Client: Which surface of the target, UPF0102 protein THIX_20807 from Burkholderiales, does this nanobody cover?

Target sequence: MEDVGDMRQDPAKAATRPPGQVGALAEDAAWNYLQRQGLQLVERNYRVRGGEIDIIARDSKGPLVFVEVRARASAAFGGASASVDARKRARILLAARHYLMRFPGEMACRFDVVAIEGGQLHWIRDAFDADG

Starting nanobody: QVQLVESGGGLVQAGASLRLSCAASGSTSISSTPDQGWYRQAPGKQRELVAAIDSIINKINYADSVKGRFTISRDRAKNMVYLQMNSLKPEDTAVYYCNFLIKLSGYWRFSWGQGTQVTVSS

Modelled complex:
Amino acid sequence: MEDVGDMRQDPAKAATRPPGQVGALAEDAAWNYLQRQGLQLVERNYRVRGGEIDIIARDSKGPLVFVEVRARASAAFGGASASVDARKRARILLAARHYLMRFPGEMACRFDVVAIEGGQLHWIRDAFDADG
Amino acid sequence: QVQLVESGGGLVQAGASLRLSCAASGSTSISSTPDQGWYRQAPGKQRELVAAIDSIINKINYADSVKGRFTISRDRAKNMVYLQMNSLKPEDTAVYYCNFLIKLSGYWRFSWGQGTQVTVSS
């Protein structure tokens, strides 16, 4: 499920860490950054059968923001296939569909990625394209 | 603008079959959206997902309560999404909505129409 290794520590030691502990640290870093950018927390770690969303937030300008947090140990794990990315996208979309059913009307939303690579954080707004 | 129009509902007896249709009109095609599906809402209950197709990986998800009885399908030439409902039960009584994930005015929305009533009598 998670990528190899932990980007925040020695790669050899990062490779021995439990994947859940790595994901939690990256998610905390992502939320601290997003909070400083003015987003308001709605929920973290929303899960349904077959789908999940790391962070659900609200932009002060109105849309719900569904955030996927990605952490990579190094650039050497490049070349992830489109099918792997597409499957993660499908899991996010399924969870978002379930979450949005709680609203009586159509709720505007956005899908963002926070990528943490080598200790650097990149916030990619509006990361989904309609065709992939 | 995208308009979604559901049809095919009605009053039927338990055990019967119905086929719901969803026509998408306007500038959006089912081939250009990543997700299509069906919801339902019974009186006094929250809306629930019935079935969804992820168009990128062709994965279909069904609610546990309808697995084996309902089938979602599409006809891209006619720009239609369908829900075949077999072995209907009184608990399937609800307004059924189709929906598409679309991008309008810079934001994504799960858009749906006014719905079609399905009533299953015992």

Consultant: It covers the target's helix from A86 to M101, the strand from M107 to F111, and nearby loops, including the C-terminal tail. The structures and binding outcomes here all come from computation, not measurement. Numbering is sequential along each chain, with no antibody scheme. Each step alters the template, meaning the best design so far.

Client: What does R109L in CDR3 do?

Consultant: Predicted binding is improved. The arginine lies against the target's A108, whereas leucine rests on its E106, and the binder's F110 gains a backbone hydrogen bond with target M107. A smaller nonpolar side chain may let CDR3 pair better with that strand. This becomes the template.

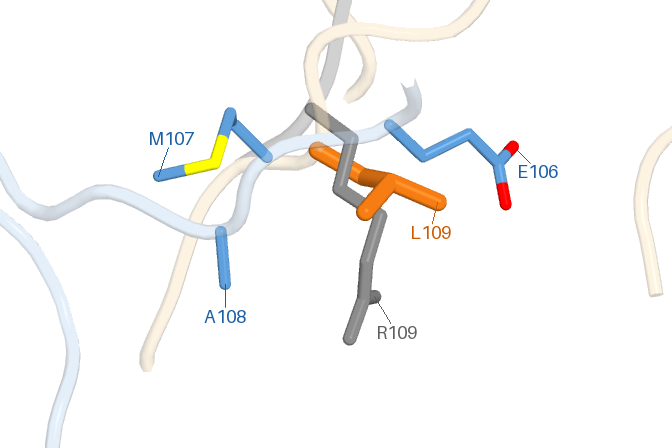
R109L beside target E106, M107 and A108, with the old side chain gray, the new one orange and target residues blue. Throughout, dashed lines are the polar contacts of just the one model drawn; some don't hold up in repeat predictions, and the text doesn't count them.

Client: And L109I/S111R, both in CDR3?

Consultant: The design ranks about the same, so the template stays. Isoleucine touches target E106 as leucine does, and arginine replaces serine's hydrogen bond to E106 with a salt bridge. The binder's W112 loses contact with target G105, and the charge pair brings no evident net gain.

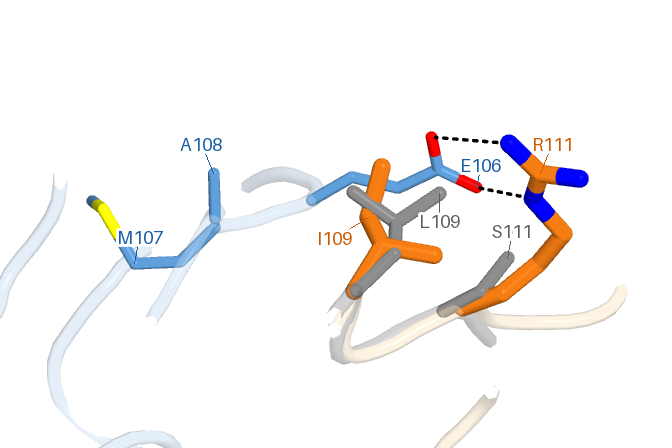
L109I/S111R near target E106, M107 and A108.

Client: How about P34L/W108A, in CDR1 and CDR3?

Consultant: Predicted binding is improved, and both are carried forward. Proline touches only target A130, while leucine also reaches L93 and F111. Alanine gives up tryptophan's packing on target C109, F111, F128 and D129 but keeps the backbone hydrogen bond to C109. Leucine plausibly takes over hydrophobic space the ring vacates, though neither substitution can be credited alone.

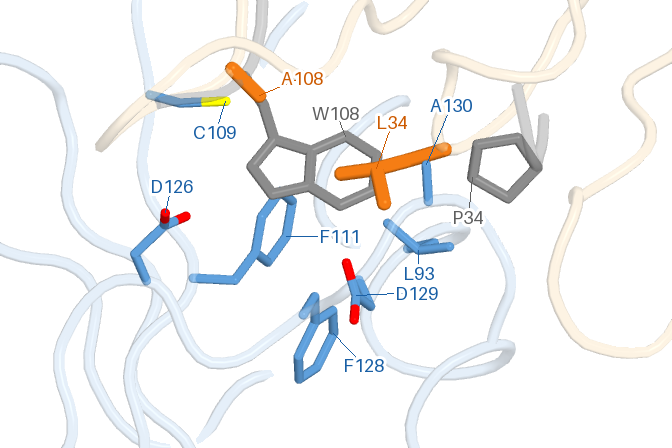
P34L/W108A among target L93, C109, F111, F128 and A130.

Client: What happens with N61V in CDR2?

Consultant: Predicted binding is essentially unchanged. Asparagine and valine both lie against target L94, so making this contact more hydrophobic seems to add little. The template keeps asparagine.

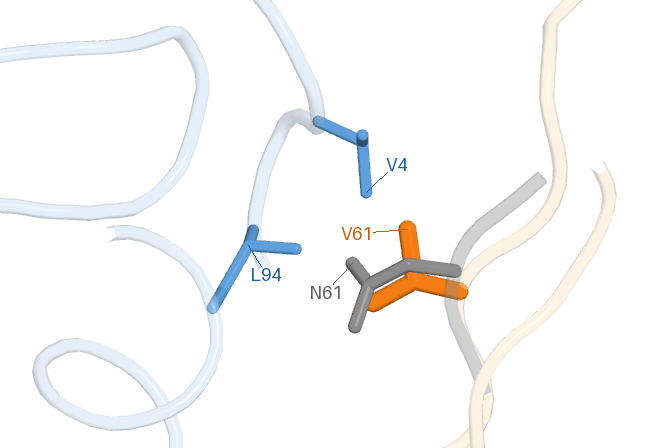
N61V with target V4 and L94.

Client: What about L109Y?

Consultant: It ranks far worse and is dropped. Tyrosine touches target E106 and A108 just as leucine does, but the binder's G106 loses its backbone hydrogen bond to target D126, and its F110 stops packing on target M107. The bulky ring may be displacing the surrounding loop.

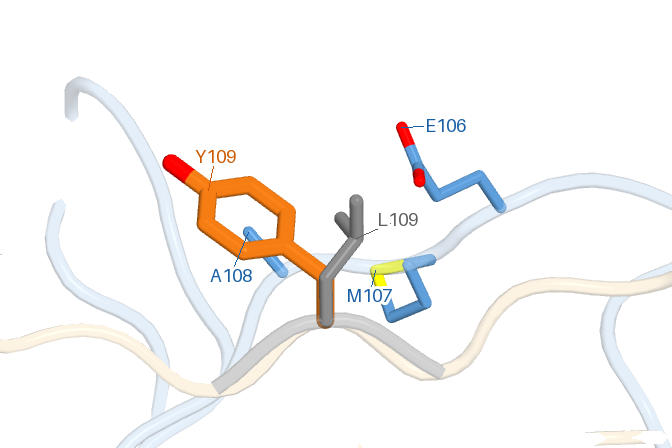
L109Y beside target E106, M107 and A108.

Client: And D35S/D54M, in CDR1 and CDR2?

Consultant: This pair ranks better and enters the template. Serine trades aspartate's salt bridge with target R97 for a hydrogen bond and packing. At 54, aspartate only grazes the helix, while methionine settles on target A90, L93 and L94, a nonpolar patch that should suit it better than a charge. The binder's S31 and I56 also gain hydrogen bonds to the target's tail. Each substitution's share is unknown.

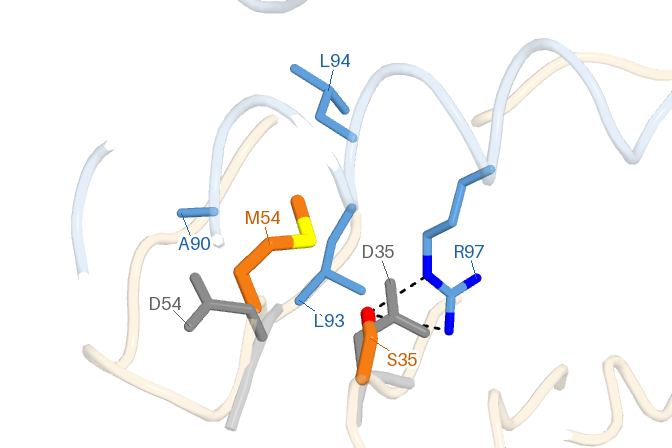
D35S/D54M against target A90, L93, L94 and R97.

Client: How does G37P/F110M fare, in CDR1 and CDR3?

Consultant: Predicted binding is sharply reduced, so the template stands. Proline presses on target R97, which glycine scarcely reaches. Methionine keeps the backbone bond to target M107 and contact with L100, but loses phenylalanine's packing on R97 and M107. The missing ring, proline's rigid backbone, or both could be responsible.

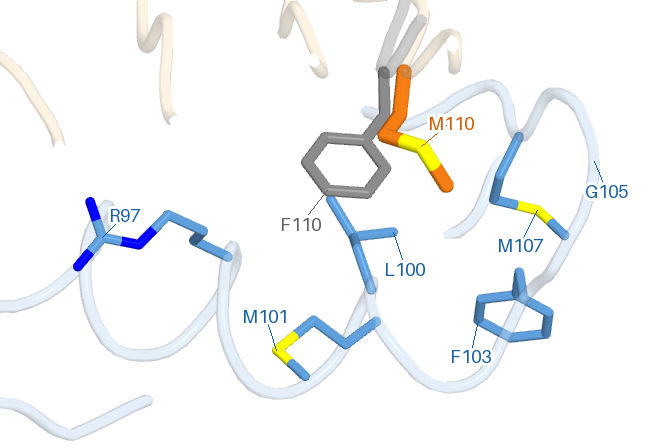
F110M near target R97, L100 and M107.

Client: What comes of L109F/F110V?

Consultant: The design ranks far worse and is set aside. Phenylalanine at 109 keeps leucine's partners, target E106 and A108. Valine at 110 retains M107 and picks up E106, but misses R97 and L100 on the helix. A short side chain probably cannot span strand and helix, and the ring at 109 may add its own cost.

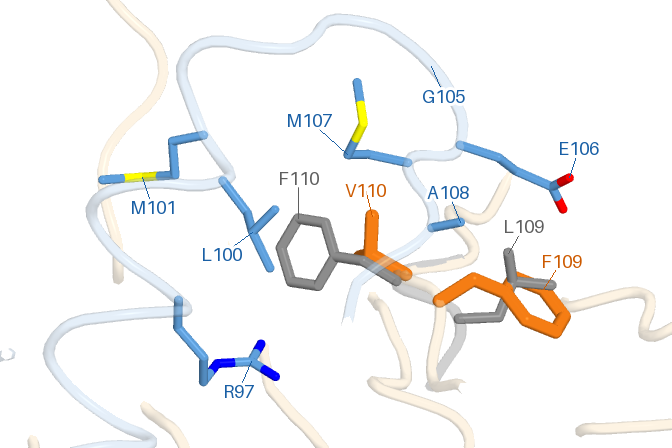
L109F/F110V with target R97, L100, E106, M107 and A108.

Client: And S55T in CDR2?

Consultant: The ranking holds about level, and serine stays. Both residues rest on target D131. The binder's I56 loses its backbone hydrogen bond to D131 with little apparent consequence.

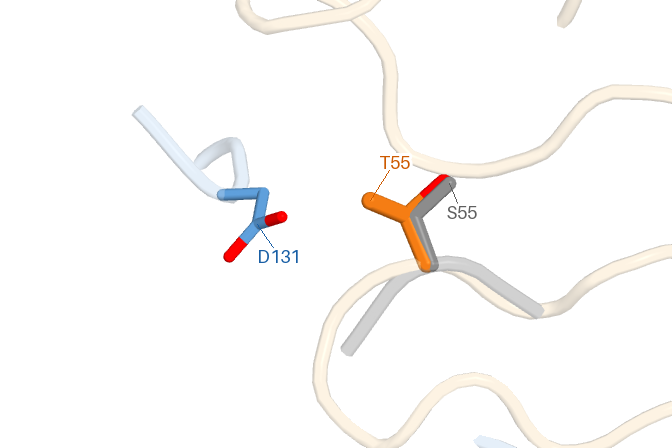
S55T next to target D131.

Client: What about G37D/G106K, in CDR1 and CDR3?

Consultant: Predicted binding is reduced, and neither is kept. Aspartate forms a salt bridge with target R97, but the binder's S35 loses its hydrogen bond there. Lysine only brushes target R110 and D126, without glycine's backbone bond to D126. Either added side chain may disturb a spot that suits glycine.

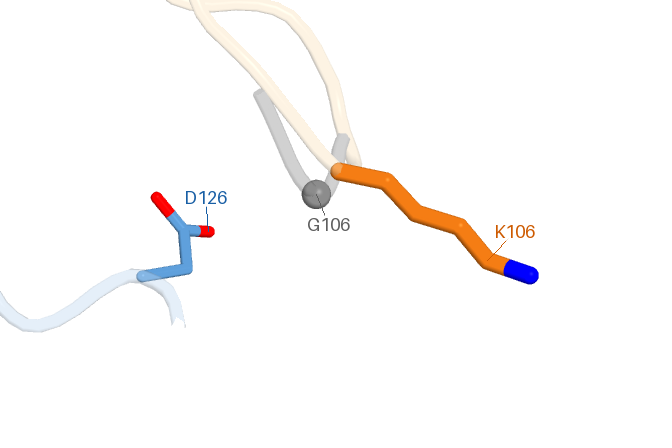
G106K near target D126.

Client: How does S32V/L109F do, in CDR1 and CDR3?

Consultant: It ranks far worse, leaving the template as it is. Valine packs on target A130, which serine hardly touches, and phenylalanine again meets E106 and A108. The binder's S31, I56 and N99 lose backbone hydrogen bonds to the target. Given L109Y, I suspect the aromatic ring, although valine's effect is not isolated.

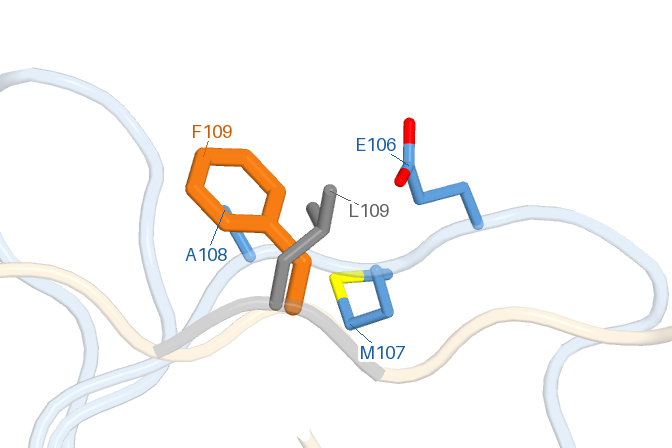
L109F beside target E106, M107 and A108.

Client: And S55T/S111P?

Consultant: Predicted binding is about unchanged, so the template is retained. Threonine makes less contact with target D131 than serine, and proline stays against E106 without serine's hydrogen bond. That bond looks dispensable, though a new one from the binder's W112 to the backbone of target F103 may compensate.

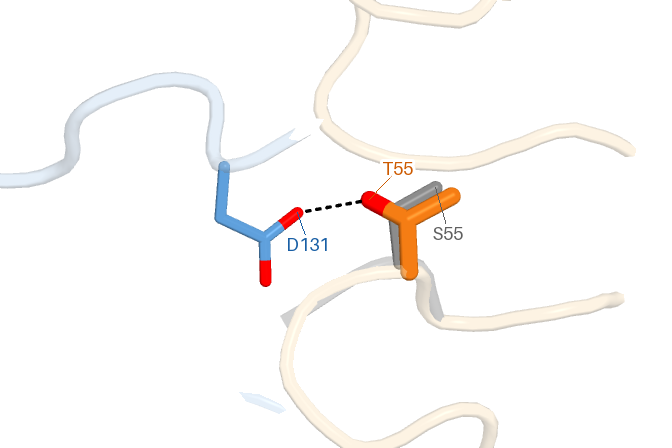
S55T with target D131.

Client: What does F100L/L109P do in CDR3?

Consultant: Predicted binding is reduced, and the pair is discarded. At 100, both side chains barely reach target R97. Proline at 109 loses leucine's packing on target E106 and A108, and the binder's Y39 and F110 stop packing on R97. Proline may distort the strand pairing, but F100L could also alter the loop's support.

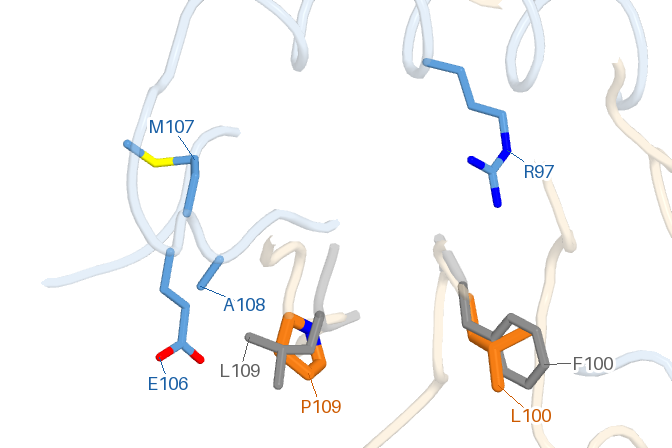
F100L/L109P with target R97, E106, M107 and A108.

Client: How about G37E/M54L?

Consultant: That design ranks worse and is not adopted. Glutamate packs on target R97 and forms a salt bridge, which glycine cannot, while leucine loses methionine's hold on target A90, L93 and L94. The binder's Y39 also loses its hydrogen bond to R97's backbone. Lost helix packing or crowding around R97 could explain it.

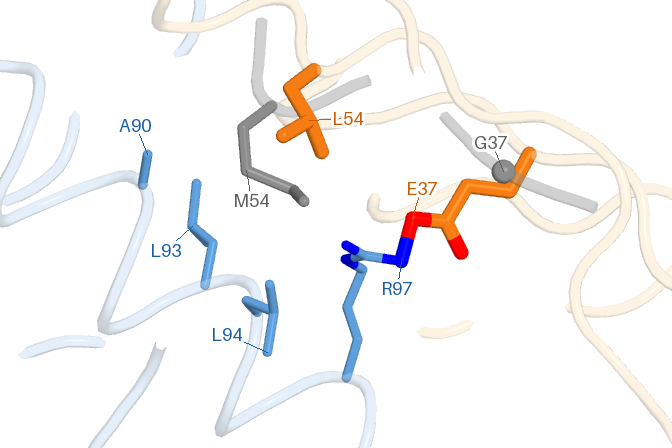
G37E/M54L near target A90, L93, L94 and R97.

Client: And L104R in CDR3?

Consultant: It ranks about the same, so leucine remains. Both side chains merely graze target D126, and arginine makes no salt bridge, suggesting this position lies at the interface's margin.

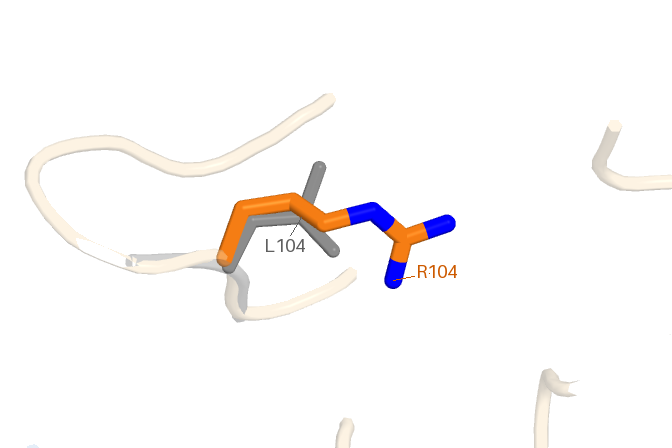
L104R, with no target residue close enough to be drawn.

Client: Which design is best overall?

Consultant: The one carrying P34L/D35S/D54M/W108A/R109L. It ranks far better than the start, and its predicted interface is confident.

Final sequence: QVQLVESGGGLVQAGASLRLSCAASGSTSISSTLSQGWYRQAPGKQRELVAAIMSIINKINYADSVKGRFTISRDRAKNMVYLQMNSLKPEDTAVYYCNFLIKLSGYALFSWGQGTQVTVSS

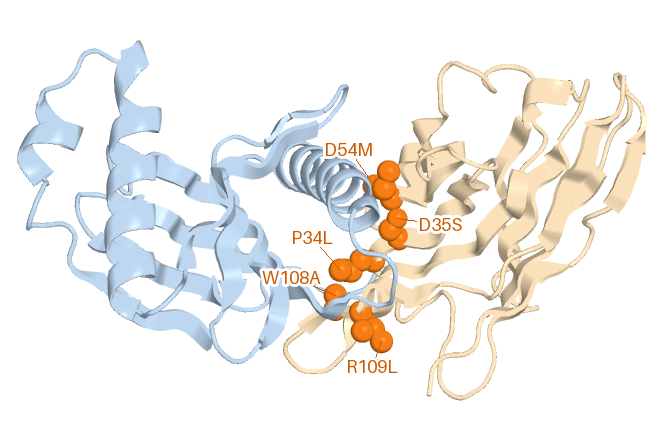
The whole final complex, with the target pale blue, the binder pale orange and side chains that differ from the start as orange spheres.

Client: What does this target want from a binder?

Consultant: The predictions favor nonpolar packing on its helix and backbone pairing with its strand. On the binder, that means leucine at 34 against target L93 and F111, combined with alanine at 108, and methionine at 54 across target A90, L93 and L94. F110 links helix and strand, while binder positions 108 and 110 hydrogen-bond through their backbones to target C109 and M107. Position 109 suits a medium aliphatic residue such as leucine.

Around target R97, the favored arrangement is neutral hydrogen bonding from the binder's S35, Y39 and N99. Salt bridges sit farther out, joining binder D64, R76 and K103 to target R49, D131 and D126 respectively. Binder positions 55, 61, 104 and 111 tolerate the substitutions tried but show no gain.

The predictions argue most clearly against an aromatic ring at 109. They also disfavor proline there, replacing F110 or M54, and replacing the glycines at 37 or 106, though that evidence comes only from paired substitutions. An added salt bridge to this target is not, by itself, a sign of better predicted binding.